# A helical minibinder against an ArsR family regulator

This site on an ArsR family transcriptional regulator from Cellulomonas mixes several kinds of chemistry. Exposed hydrophobic side chains lie beside the polar backbone of a strand, with arginines and acidic residues around them. A binder has to cover the hydrophobic surface while compensating for the water it strips from the polar groups.

Target sequence: MLPIFRSDLQARLLLHLLTSDHGDSASDLARATGAPVPTVHREVTRLAAAGLLRSEHRGRTILYRADEENPATVPLRQLVLISHGPVELLRQTLADVPGIIVAKVFGSWAARASGEPGPSPGDVDLLVVGPVDRRALFATLSDLEPRVGRPINPTVIGEDRWARSDDPLVDEIRSRPTIDIVGG

Starting binder: NGSLEEELEEFLQDLAEIEDDLADLDASGDDSADARRRRRQLRRARRWVLQNIRLIQRYMRRERRRRRRRQ

The binder has 71 residues and two helices. All residues named here from 134 upward belong to the target. The structures and binding effects are all computed, and none is measured.

## The face around target Phe138

Step 1, Q41R+W48F, is less likely to bind than the starting design, by the model. On binder helix 2, Trp48 lies against target Phe138, Leu141, Ser142 and Pro154 and hydrogen bonds to the backbone of Ile152. Phenylalanine keeps most of the packing but has no ring NH to make that bond. Arg41 turns a hydrogen bond with Asp143 into a salt bridge, which apparently does not compensate. The starting design remains the best design so far.

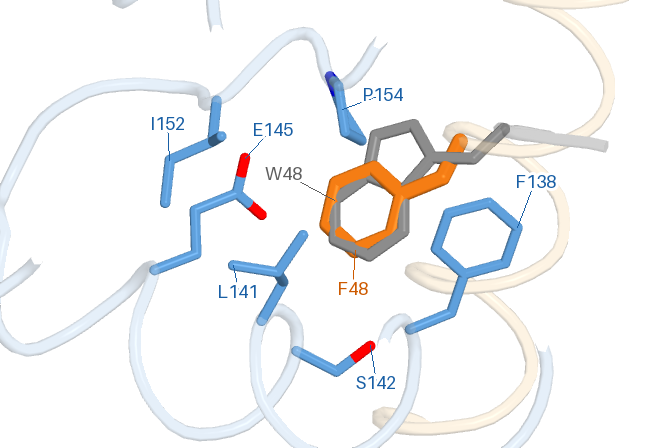
W48F beside target Phe138, Leu141, Ile152 and Pro154, with the old side chain gray, the new one orange and target residues blue. Dashes in these pictures mark polar contacts in a single prediction; some don't hold up in repeat predictions, and the text doesn't count them.

Step 2 makes L4M+R38E+A45Y, and the model finds binding far less likely. Binder Ala45 sits directly against Phe138, whereas tyrosine also reaches Arg134 and Arg135. Binder Glu17 and Ile18 lose their contacts with Arg135, suggesting that the ring crowds helix 1. Met4 also gives up leucine's contact with Arg161, and Glu38 removes a like-charge approach to Arg135 without finding a steady partner.

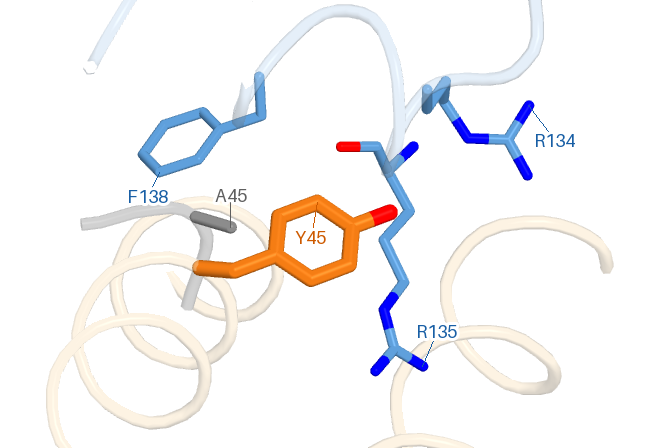
A45Y beside target Arg134, Arg135 and Phe138.

In step 3, I18F+L55F+R62Y lowers the modelled likelihood of binding. Phe18 on helix 1 keeps the contact with Arg135 and adds Phe138, while Tyr62 rests on Pro168 as arginine does. Phe55 loses leucine's contact with Thr155, and binder Arg44 comes off Ser142. Those losses may outweigh the added aromatic packing.

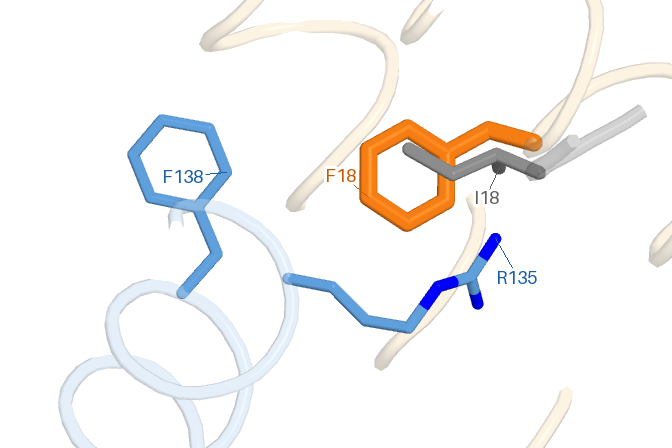
I18F beside target Arg135 and Phe138.

## The charged rim and the strand edge

Step 4, E17Q+D21W+R44V, is far less likely to bind, by the model. In the starting design, Glu17 and Asp21 on helix 1 form salt bridges with Arg135, and Arg44 on helix 2 forms one with Glu145. Every replacement is uncharged, so lost charge pairing is a plausible cause. The variant cannot be placed reliably on the target, leaving its contacts unknown.

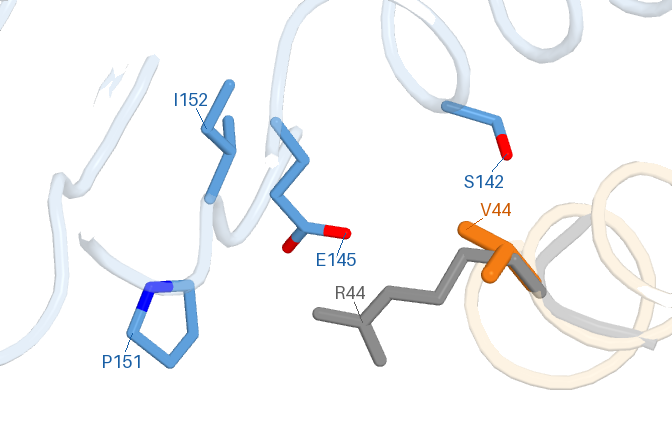
R44V laid onto the earlier design's pose, near target Ser142, Glu145, Pro151 and Ile152.

With E10Q+E17Q+I18E in step 5, predicted binding becomes far less likely. The glutamines neutralize binder acids that pair with Arg134 and Arg135, and Glu18 puts a charge where isoleucine lies against Arg135. No dependable pose emerges. One inference is that an acid at a packing position cannot stand in for those removed nearby.

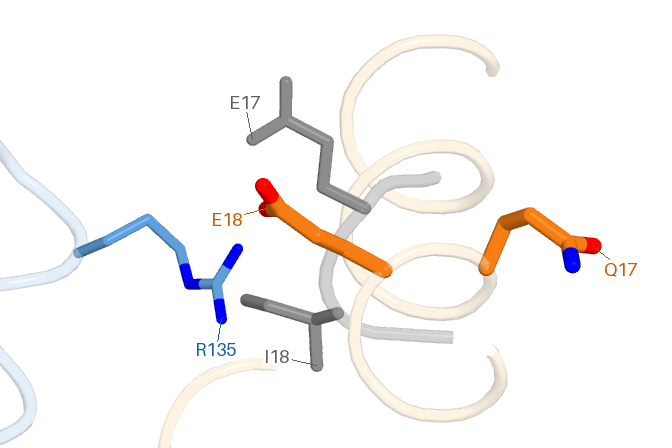
I18E+E17Q laid onto the earlier design's pose, near target Arg135.

Step 6, G2A+E10Q, leaves the design about as likely to bind, by the model. Ala2 loses the backbone hydrogen bond from the binder's N-terminal loop to Asp160. Gln10 replaces the salt bridge to Arg134 with a hydrogen bond and packing, so a charge seems dispensable here. Neither change is kept at this step.

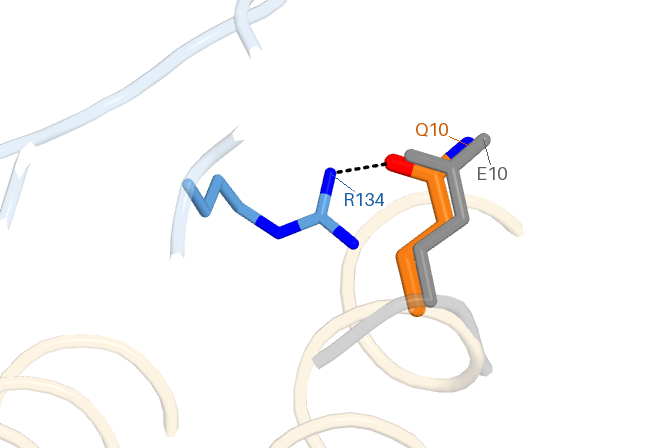
E10Q beside target Arg134.

Step 7 introduces Q41F+N52D, which the model rates far less likely to bind. Binder Asn52 hydrogen bonds to the strand backbone at Pro154 and Val156, and Gln41 bonds to Asp143. Aspartate cannot donate a hydrogen bond as an amide does, and phenylalanine cannot replace glutamine's bond. Either could matter, but there is no trustworthy pose to check.

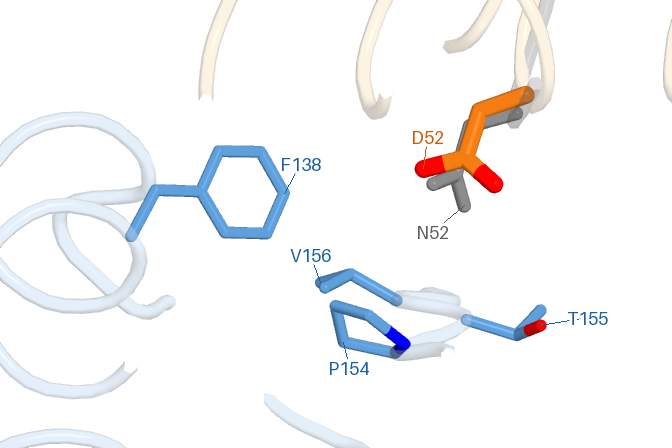
N52D laid onto the earlier design's pose, near target Phe138, Pro154, Thr155 and Val156.

For step 8, E17W+Q41N+Y59H, the model makes binding less likely. Trp17 exchanges the salt bridge to Arg135 for packing on Arg135 and Phe138. Asn41 leaves Asp143 for Phe138 and Glu145, and His59 meets Asp166 where tyrosine covers Pro168. The pose shifts and binder Leu4, Phe11 and Ile18 lose contacts, so the new arrangement may seat helix 1 less well.

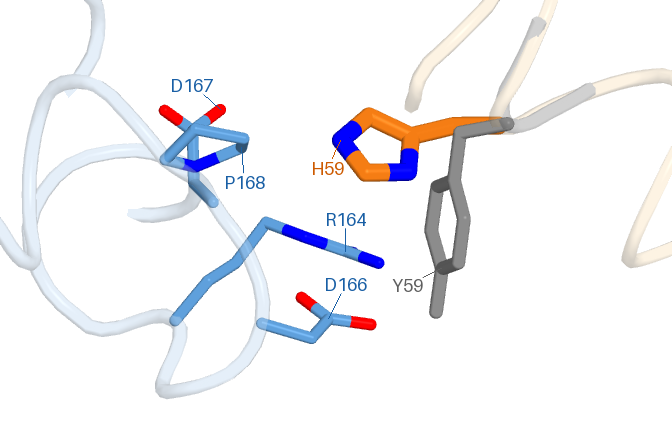
Y59H near target Arg164, Asp166, Asp167 and Pro168, with the old binder laid onto the new pose.

Step 9, F11D+R40W+R44H, sharply reduces the modelled chance of binding. Asp11 removes the binder ring that lies against Arg134, and His44 replaces the salt-bridge partner of Glu145. Trp40 adds bulk where arginine only grazes Ser142. Lost packing and charge pairing are reasonable suspects, though the variant's placement is too uncertain to tell.

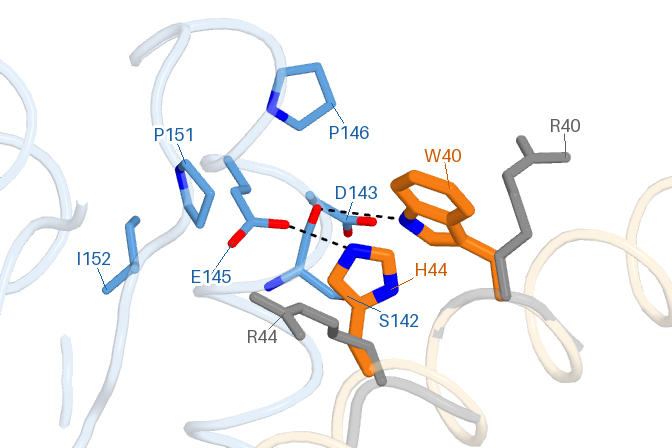
R44H+R40W near target Ser142, Asp143, Glu145 and Pro146.

## Helix 1 and the target's arginine pair

Step 10 is D14Y+E17M, and by the model it is less likely to bind. Binder Asp14 and Glu17 pair with Arg134 and Arg135 respectively. Tyr14 instead spreads over both arginines and Phe138, and Met17 leans on Arg135, which Ile18 no longer contacts. Covering these arginines seems a poor substitute for matching their charge.

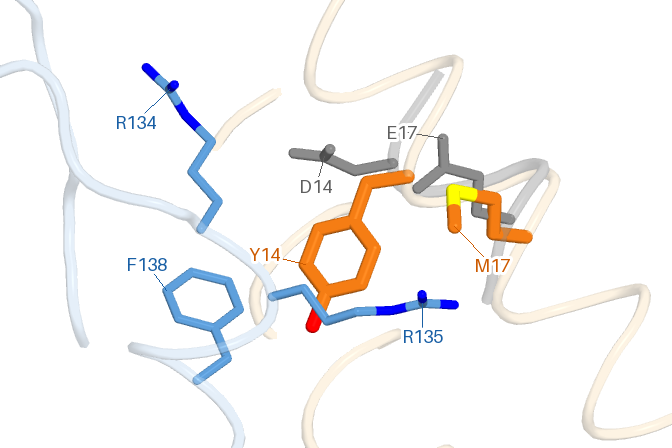
D14Y+E17M beside target Arg134, Arg135 and Phe138.

In step 11, D14E+E17D+R37K makes binding far less likely in the model. Every charge is preserved, yet Glu14 and Asp17 lose their salt bridges and only brush Arg135. Position 37 on helix 2 stays at the fringe of Asp143 with either side chain. The acids differ from their predecessors by just a methylene group, which suggests that reach matters as well as charge.

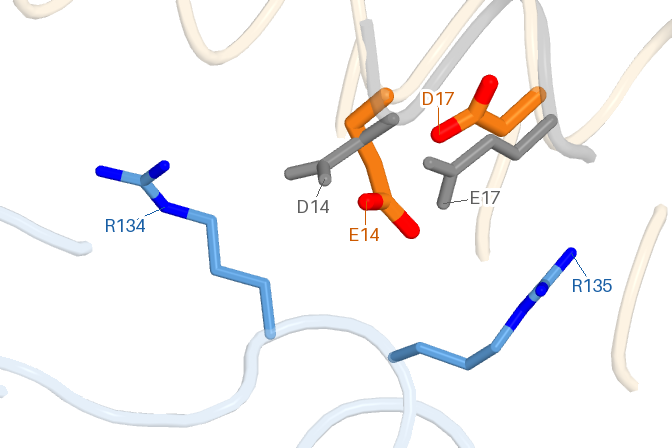
D14E+E17D beside target Arg134 and Arg135.

## Along helix 2 to the loop beyond the strand

Step 12, L55M+R66A, makes no clear difference to the modelled likelihood of binding. Binder Met55 keeps leucine's contact with Thr155 and extends to Leu169, while Ala66 drops a marginal contact with Asp166. The extra hydrophobic contact brings no evident gain, and the starting design is still the best design so far.

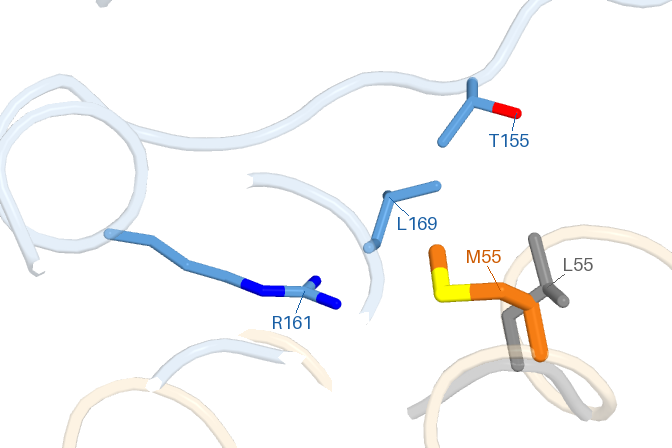
L55M beside target Thr155, Arg161 and Leu169.

Step 13, A45S+L55Q, is more likely to bind, by the model. Ser45 stays against Phe138 as alanine does, and Gln55 trades packing on Thr155 for a hydrogen bond to Arg161. Binder Phe11 now reaches Phe138, and Trp48 reaches Glu145. The gain could come from the new bond or from closer seating of these rings. Both changes are carried forward in the new best design so far.

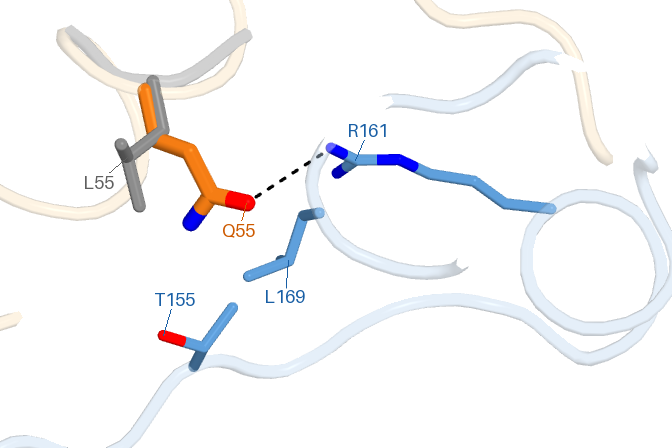
L55Q beside target Thr155, Arg161 and Leu169.

Step 14 applies F11M+Q55M to that design, and the model judges binding far less likely. Met11 on helix 1 keeps the contact with Arg134 but loses Phe138. Met55 gives up the bond to Arg161 to lie on Thr155 and Leu169. Methionine is tolerated at 55 in step 12, which casts suspicion on the missing ring at 11, although losing Gln55 may also contribute.

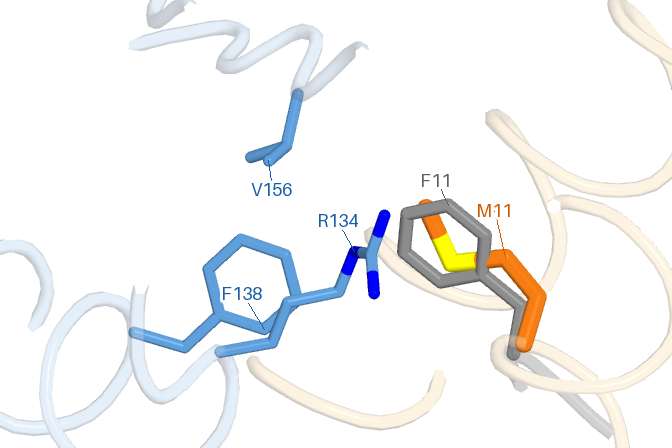
F11M beside target Arg134, Phe138 and Val156.

With E10Q+R37H+R62Y, step 15 raises the modelled likelihood of binding. Gln10 and His37 replace salt bridges with hydrogen bonds, to Arg134 and Asp143 respectively, and Tyr62 takes over arginine's place on Pro168. Binder Gln55 gains contact with Leu169, and Arg66 with Asp166. Aromatic rings often sit well on proline, but R62Y also appears in the setback of step 3, and E10Q in the neutral step 6, so no single change can take the credit. All three join the best design so far.

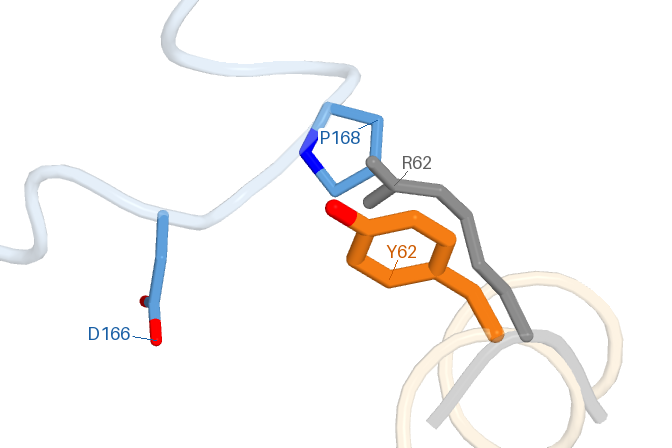
R62Y beside target Asp166 and Pro168.

## Binder position 11 beside the strand

Step 16, N1S+F11Y, is less likely to bind than the step 15 design, by the model. Ser1 only skims Arg164, where asparagine has no steady partner. Tyr11 keeps the packing on Arg134 and Phe138 and adds a hydrogen bond to the Val156 backbone. Meanwhile binder Asn52 loses its own bond to Val156, and Tyr59 its bond to Arg164, so the new bond comes alongside losses elsewhere.

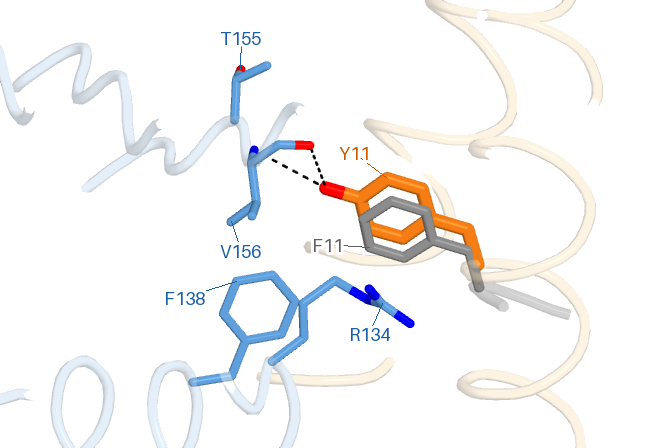
F11Y beside target Arg134, Phe138, Thr155 and Val156.

Step 17 combines F11Y+D24A+R67E, and predicted binding is less likely. Binder positions 24 and 67 make no lasting target contact before or after. Tyr11 again bonds to Val156 and Tyr59 again loses Arg164, but Asn52 keeps its bonds. Competition for Val156 therefore cannot be the whole explanation.

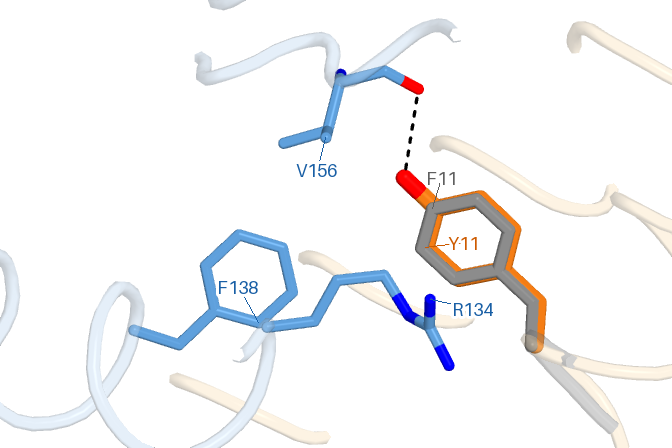
F11Y beside target Arg134, Phe138 and Val156.

In step 18, F11Y+D24A lowers the chance of binding in the model. Tyr11 makes the same contacts, Ala24 has none that persist, and binder Arg44 gains hydrogen bonding to Ser142. R67E is thus not needed for the decline, and the contacts do not explain it. Tyr11 is common to steps 16 to 18, so burying its hydroxyl may cost more than its bond returns, though it is never tested alone.

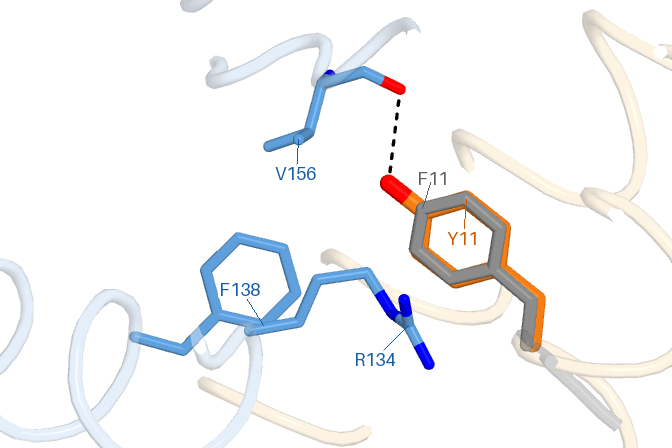
F11Y with target Arg134, Phe138 and Val156.

## The interface as a whole

The best design overall comes from step 15. It carries E10Q+R37H+A45S+L55Q+R62Y, has a confidently predicted interface, and is more likely to bind than the start, by the model.

Final binder: NGSLEEELEQFLQDLAEIEDDLADLDASGDDSADARHRRRQLRRSRRWVLQNIRQIQRYMRYERRRRRRRQ

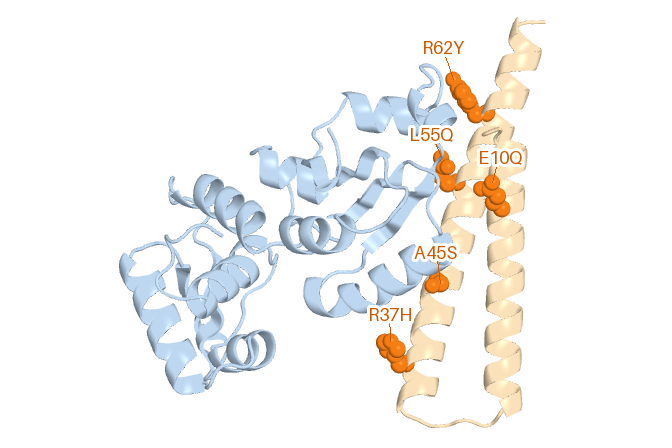
The final complex, with the target pale blue, the binder pale orange and side chains that differ from the start as orange spheres.

The predictions favor a compact center over target Phe138, made of binder Phe11, Trp48, Val49 and a small residue at 45. Trp48 and Asn52 also hydrogen bond to the target's strand backbone. Variants with tyrosine at 45, phenylalanine at 48, aspartate at 52, or aspartate, methionine or tyrosine at 11 all fare worse, though always alongside other changes.

Facing target Arg134 and Arg135, the predictions favor keeping binder Asp14, Glu17 and Asp21, with Ile18 packed among them. Replacing these acids with neutral side chains, or swapping their lengths at 14 and 17, looks unfavorable, whereas position 10 accepts glutamine. On helix 2, the favored designs keep Arg44 paired with target Glu145 and Gln41 bonded to Asp143, which His37 also reaches in the best design.

Toward the binder's C terminus, the favored combination has glutamine at 55 for target Arg161 and tyrosines at 59 and 62 over Pro168. Across the site, the predictions favor side chains that preserve the central packing and polar pairings over bulkier ones that add contacts at their expense.